Student: Which surface of the target, a transcription factor IIS-like protein, does this antibody Fv cover?

Target: MAAFWLGTIKNMIDVKVICDACDKEIITESIVIQEERFADGLINAFFVCSSCGKKHHLLYHDDKTKELQAKIQACDDIHQKAKKKALVRKLKARLDQINNRV

Starting antibody: VH: QVQLVESGGGVAQPGRSLRLSCAASGFAFQIYEMHWVRQAPGKGLEWVAGIGSFLINKYYTDSVKGRFTISRDNSRSTLYLDINSLRAEDTAVYYCARTWFLIPDVEFDLWGLGTLVTVSS VL: DIQVTQSPSSLSAFVGDRVTITCRASQGISYYLNWYQQKPGRAPKLLISSASILERGVPSRFTASGSGTHFTLTISSLQPEDFATYYCQQGYDNRGVAFGGGTKVDIK

Predicted starting complex, target first:
Amino acid sequence: MAAFWLGTIKNMIDVKVICDACDKEIITESIVIQEERFADGLINAFFVCSSCGKKHHLLYHDDKTKELQAKIQACDDIHQKAKKKALVRKLKARLDQINNRV
Amino acid sequence: QVQLVESGGGVAQPGRSLRLSCAASGFAFQIYEMHWVRQAPGKGLEWVAGIGSFLINKYYTDSVKGRFTISRDNSRSTLYLDINSLRAEDTAVYYCARTWFLIPDVEFDLWGLGTLVTVSS
Amino acid sequence: DIQVTQSPSSLSAFVGDRVTITCRASQGISYYLNWYQQKPGRAPKLLISSASILERGVPSRFTASGSGTHFTLTISSLQPEDFATYYCQQGYDNRGVAFGGGTKVDIK
């Protein structure tokens, strides 16, 4: 799970991440994505600053989005490009719905 | 309605500063990378800067490094571009555009209408 | 520093003609090439993603192909509403996104 999020977050080479609580650099190679599950099935993905312990929220997701991610990761980029794109569209729409709480 | 709306453009003298804003609505702003793309009058599109969704990584085209600062406020769903030391060659329409964080490709599926910056000596 | 070179810079054609626009990348970019249509006074619109995938609402007369370094956009039967400038854009390197120089398509 954590490797998927890091592997699909766009190229982070040479990225400086500064904690907004303690102003220290967070070493990107040391970032561990953690999850907490709520009773309604909502999952919070976050990481923790190694210097000050501040919790940095990334996004909310659920079991359906995990299922979609697995299907996307199983797609062959050469022979299943259109299928992958359709699944990505579904995942995008669901993550928008979950995280756009207005 | 899913949209991006830029503001803050106008006429400025060389050496002055401006702040451009891009207000997002109708989607979860915080899970998108955000970019500025500019177009000088009668010219093509030029990518200017990008900012990551979660790790707030920032990237700039070489001609604006040290002068431009991209930033975002996720609580206000707003993207910013602070333009310092304005030059005549910065005259352009400035568009904000989004790309989704989970695709390996930078594809801009939503654009604002643009805001015009004119730098006149 | 991945550059994309687009040709031709402009063309004129009759309604119904088949037109082809090419885009060449300075190094391999897999399928990470996108095409945009821009009409005068308007923002660009994403037309094709991932080298060949039509975005929702794009007419089937638009097709695109390519991978690696050579990419094409084809309009099989040019219509009056296709008068626009077309841009390719590499999305492979998010630290240095690049657009082609554009192809202005005029209807004779």

Tutor: Mainly a helical face, where K81, K85, R89, K92 and D96 accompany hydrophobic V88, L91 and L95, plus patches around W5, V15 and L59. Antibody residues always carry a heavy or light label, and unlabelled ones are the target's. Numbering is sequential along each chain. Every structure here, and every gain, loss or tie, is computed rather than measured.

Student: The first round is heavy W100F. True or false: it binds about as well as the start?

Tutor: True, as predicted, so the start remains the running best. The smaller ring in CDR-H3 lies against the same V88, L91, K92 and L95, suggesting either aromatic can cover this patch.

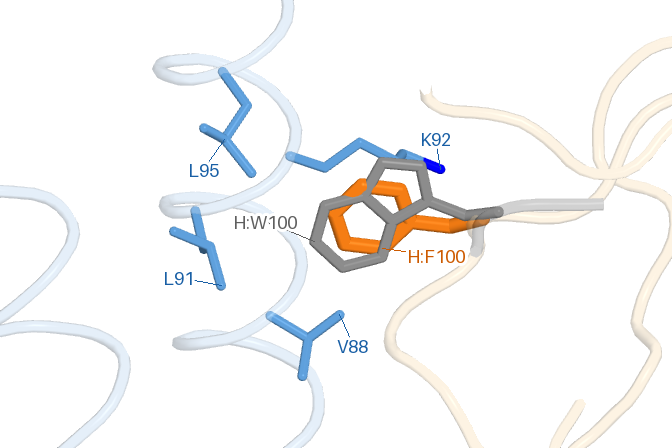
Heavy W100F beside V88, L91, K92 and L95, with the old side chain gray, the new one orange and target residues blue. In every panel, a dashed line is a polar contact in that particular model; the text counts only contacts that most of the models share.

Student: Does light S50D lose affinity?

Tutor: No, it gains predicted affinity and becomes the running best. This CDR-L2 position keeps its backbone hydrogen bond to K81 and adds a salt bridge to K85. A carboxylate plausibly suits such a lysine-rich stretch.

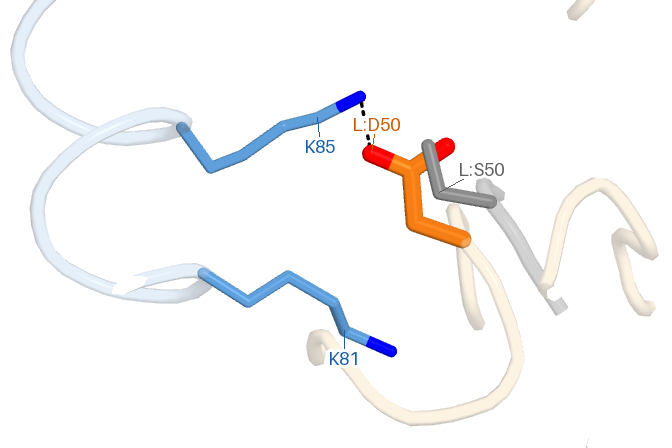
Light S50D with target K81 and K85.

Student: Heavy R98G + heavy L102R + light D50S: keep or toss?

Tutor: Toss; predicted binding worsens. The light-chain reversion gives up its bridge to K85, and heavy R102 touches T8 where leucine met F4 and W5. Heavy G98 removes a positive charge near K92, but any relief seems outweighed. The blame can't be pinned on one mutation.

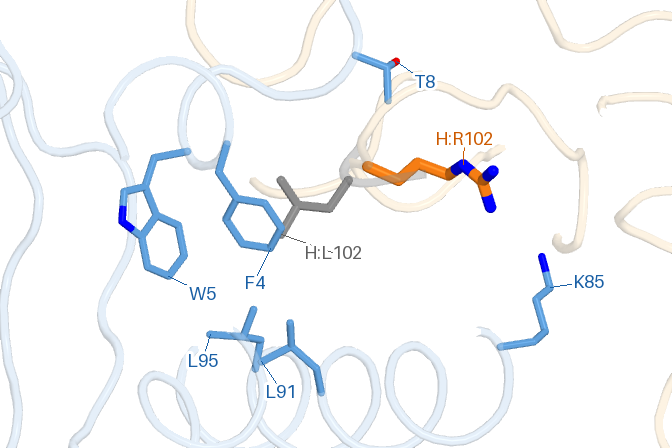
Heavy L102R among target F4, W5, T8 and L91.

Student: Should heavy L102Y go into affinity maturation?

Tutor: Optional; modelled binding seems unaffected, and the running best stands. Tyrosine in this CDR-H3 position keeps F4 but exchanges W5 for I72, perhaps an even trade of hydrophobic partners.

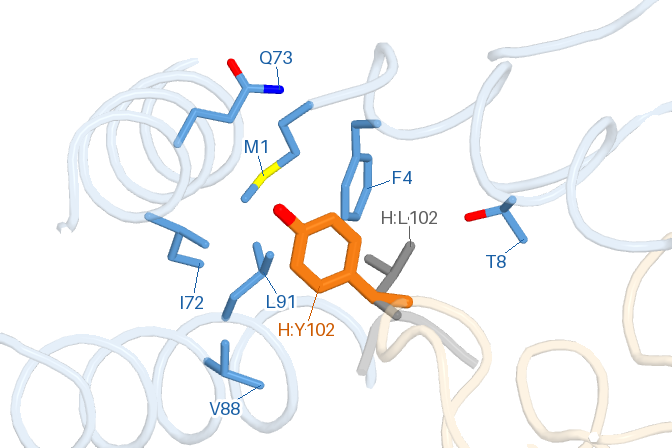
Heavy L102Y near target F4, T8, I72 and L91.

Student: Claim: heavy N57D + heavy W100F + heavy L102Y binds about as well as the running best. True or false?

Tutor: False; it is predicted to bind better, and all three mutations carry forward. Heavy Y102 leaves W5 but now reaches Q69, I72 and L91 as well as F4. Heavy F100 covers the same helical patch, and heavy D57 in CDR-H2 still rests on V15. The smaller ring may let the tyrosine settle in, but neither mutation helps alone and heavy N57D has no separate test, so the credit stays with the set.

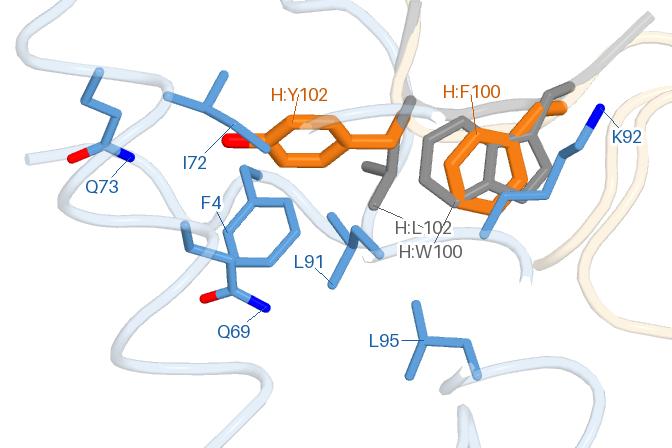
Heavy L102Y + heavy W100F with target F4, Q69, I72, L91, K92 and L95.

Student: Does light S52D cost affinity?

Tutor: No, computed affinity is preserved, and the running best keeps serine. In CDR-L2, a hydrogen bond to K81 becomes a salt bridge, while light-chain contacts with D77, A82 and R89 drop away. Those losses may cancel the benefit of pairing charges.

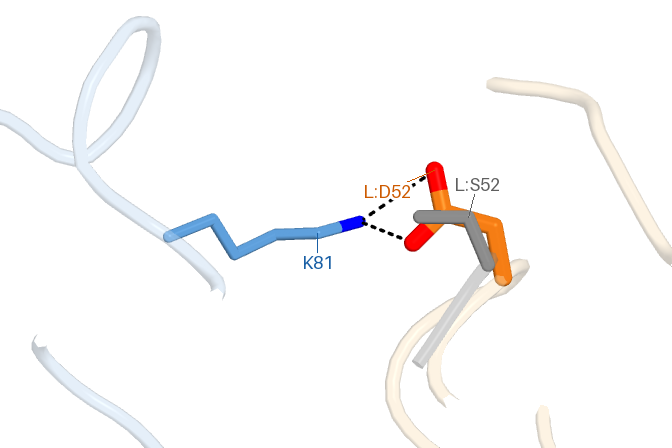
Light S52D beside target K81.

Student: Heavy R98E: keep or toss, binding-wise?

Tutor: Either; predicted binding is unaffected, so arginine stays. It sits at the base of CDR-H3, close to the like-charged K92. Glutamate removes that pairing but finds no lasting partner, which suggests the repulsion costs little.

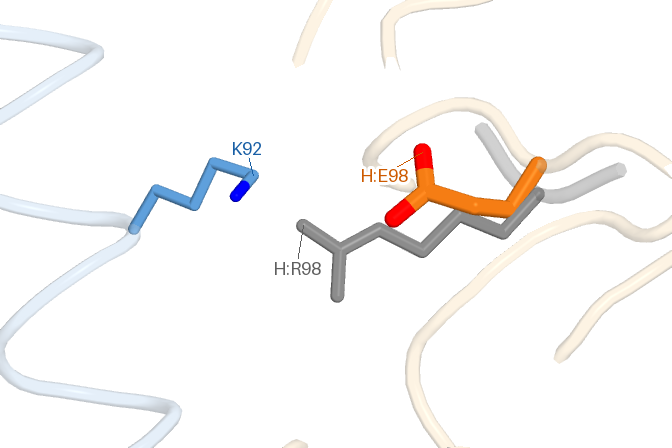
Heavy R98E near target K92.

Student: Should heavy F27L + heavy A28Q + heavy I103T be taken forward?

Tutor: No; the set seems to undermine modelled binding. In CDR-H1, heavy L27 engages D96 and N99 more closely, while heavy Q28 reaches Y60 and L95 but loses alanine's backbone hydrogen bond to D96. Heavy T103 gives up a faint touch on V88. The antibody also shifts, and heavy F54 and heavy F101 come off L59, so the new contacts may come at the expense of overall fit.

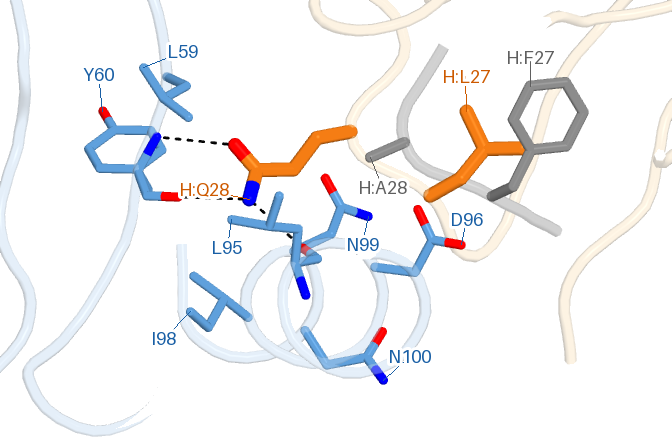
Heavy A28Q + heavy F27L with target Y60, L95, D96, N99 and N100.

Student: True or false: heavy F100T + heavy P104L + light L54W roughly matches the running best?

Tutor: False; predicted binding is weaker. Heavy T100 only grazes K92, abandoning the ring's contacts with V88, L91 and L95. Heavy L104 merely brushes T8, and light W54 retains a backbone hydrogen bond to R89. Uncovering the hydrophobic patch is the likeliest cause, though this round doesn't isolate it.

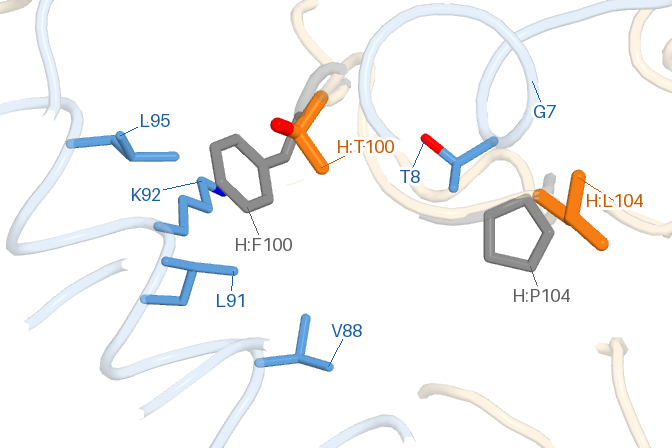
Heavy F100T + heavy P104L with target T8, V88, L91, K92 and L95.

Student: Does the heavy K58T variant lose affinity?

Tutor: No, affinity is expected to hold, and the running best is unchanged. Neither residue at this CDR-H2 position makes a lasting contact with the target, so there is probably little to lose.

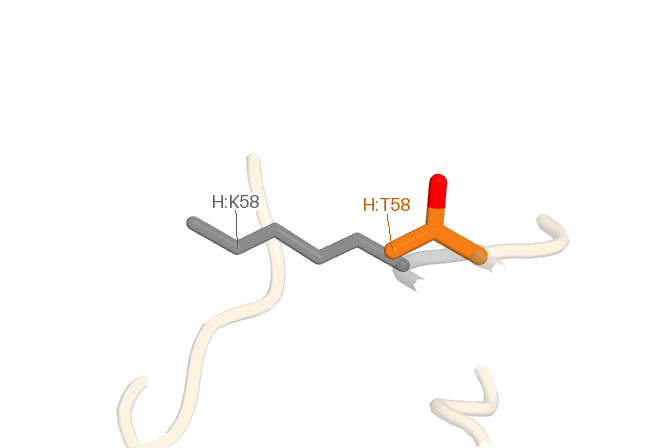
Heavy K58T, with no target residue near enough to draw.

Student: Keep or toss heavy D105N?

Tutor: Either; computed binding is about the same, and aspartate stays. Neither the acid nor the amide holds on to the target, so this CDR-H3 charge appears dispensable.

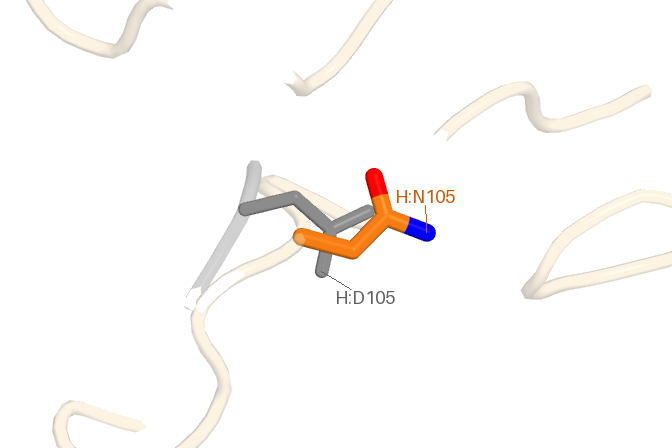
Heavy D105N, with no target residue within drawing range.

Student: Does heavy P104L on its own belong in affinity maturation?

Tutor: It's optional; predicted binding seems unaffected, and proline remains. Proline has no stable target contact, and leucine only skims K10. That makes it a less likely culprit in the round with heavy F100T.

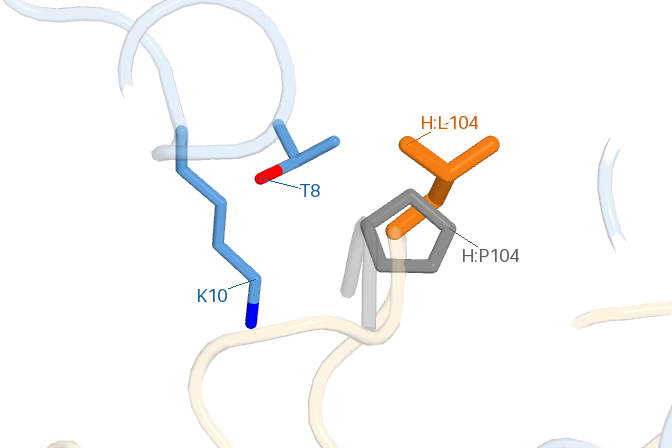
Heavy P104L near target T8 and K10.

Student: Claim: heavy Y32K + light I53E + light N94T and the running best bind about equally. True or false?

Tutor: False; the variant is modelled to bind worse and is set aside. Heavy K32 forms a salt bridge with D96 but loses tyrosine's packing against K92 and D96, while heavy F100 slips off V88 and L91. Light E53 loses K81 without gaining a salt bridge, and light T94 in CDR-L3 drops the hydrogen bond to N11. A new charge pair apparently can't repay all that.

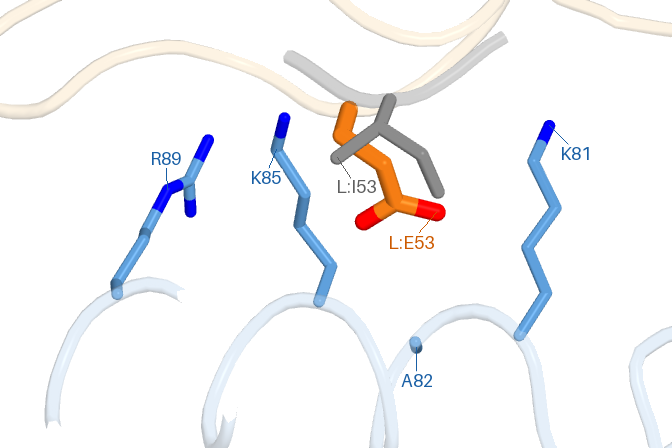
Light I53E with target K81, A82, K85 and R89.

Student: Is affinity lost with heavy D57Q + heavy P104Q + light N94L?

Tutor: No, it is predicted to be preserved, and the running best stands. Heavy Q57 keeps V15 and adds M12, heavy Q104 makes only glancing contacts, and light L94 leans on N11 instead of hydrogen-bonding to it. These positions seem tolerant, although gains and losses could be cancelling.

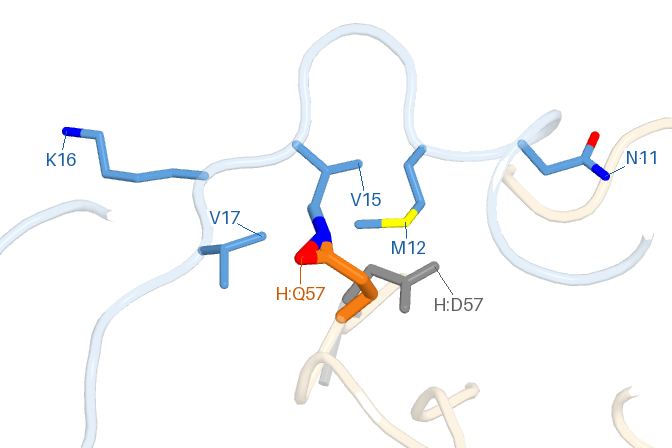
Heavy D57Q near target M12, V15 and V17.

Student: Heavy F27L + heavy Y32V + heavy F100W: keep or toss?

Tutor: Toss; computed binding worsens. Heavy V32 loses the tyrosine's hold on K92 and D96. Heavy W100 now lies against those two instead of V88, L91 and L95, and heavy D109 loses its salt bridge to K92. Heavy L27, like phenylalanine, hardly meets the target. Since tryptophan covers the patch in the starting design, the missing tyrosine is a plausible but unproven cause.

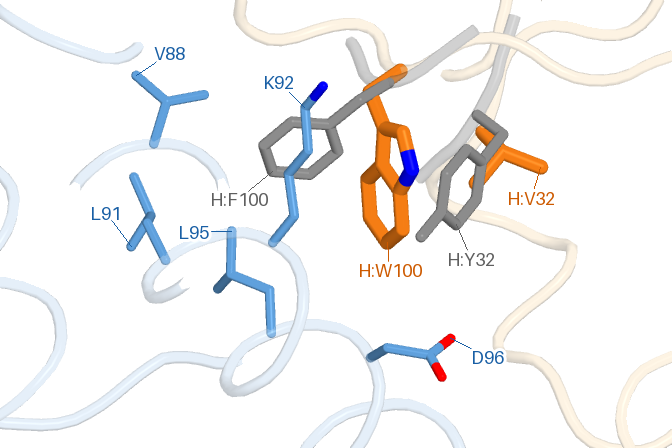
Heavy F100W + heavy Y32V with target V88, L91, K92, L95 and D96.

Student: Which design is best overall?

Tutor: The one carrying light S50D + heavy N57D + heavy W100F + heavy L102Y, whose predicted binding is far better than the start's, with a confidently modelled interface.

Final antibody: VH: QVQLVESGGGVAQPGRSLRLSCAASGFAFQIYEMHWVRQAPGKGLEWVAGIGSFLIDKYYTDSVKGRFTISRDNSRSTLYLDINSLRAEDTAVYYCARTFFYIPDVEFDLWGLGTLVTVSS VL: DIQVTQSPSSLSAFVGDRVTITCRASQGISYYLNWYQQKPGRAPKLLISDASILERGVPSRFTASGSGTHFTLTISSLQPEDFATYYCQQGYDNRGVAFGGGTKVDIK

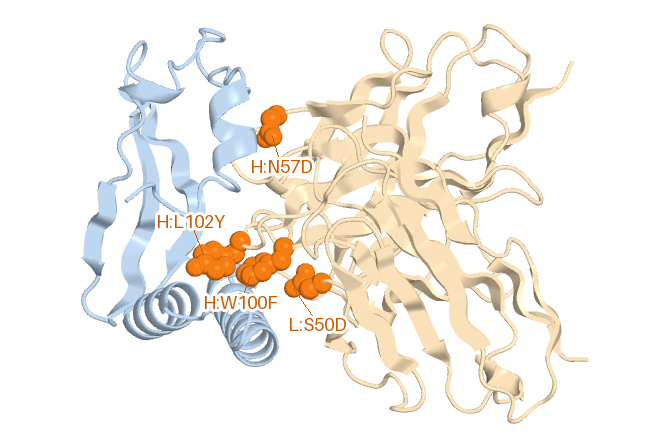
The whole final complex, with the target pale blue, the antibody pale orange and side chains that differ from the start as orange spheres.

Student: So what does this target want from a binder?

Tutor: The predictions favor aromatic rings on its hydrophobic patches. Heavy F100 covers V88, L91 and L95, heavy F101 meets W5 and L59, and heavy Y102, adopted as part of a set, spans F4, Q69, I72 and L91. Heavy Y32 supplies both packing and a hydrogen bond at D96.

They also favor well-placed acids along the basic helical face. Light D50 pairing with K85 is the one gain traced to a single mutation, and it sits alongside salt bridges from heavy E107 to K85, heavy D109 to K92 and light E55 to R89. Further acids at light 52 or heavy 98 bring no predicted benefit, and heavy 58, 104 and 105 tolerate the substitutions tried.

They disfavor combinations that strip the ring from heavy 32 or heavy 100, put arginine at heavy 102 while removing light D50, or enlarge heavy A28 and shift the antibody. A new polar contact seems worth having only when the existing packing survives.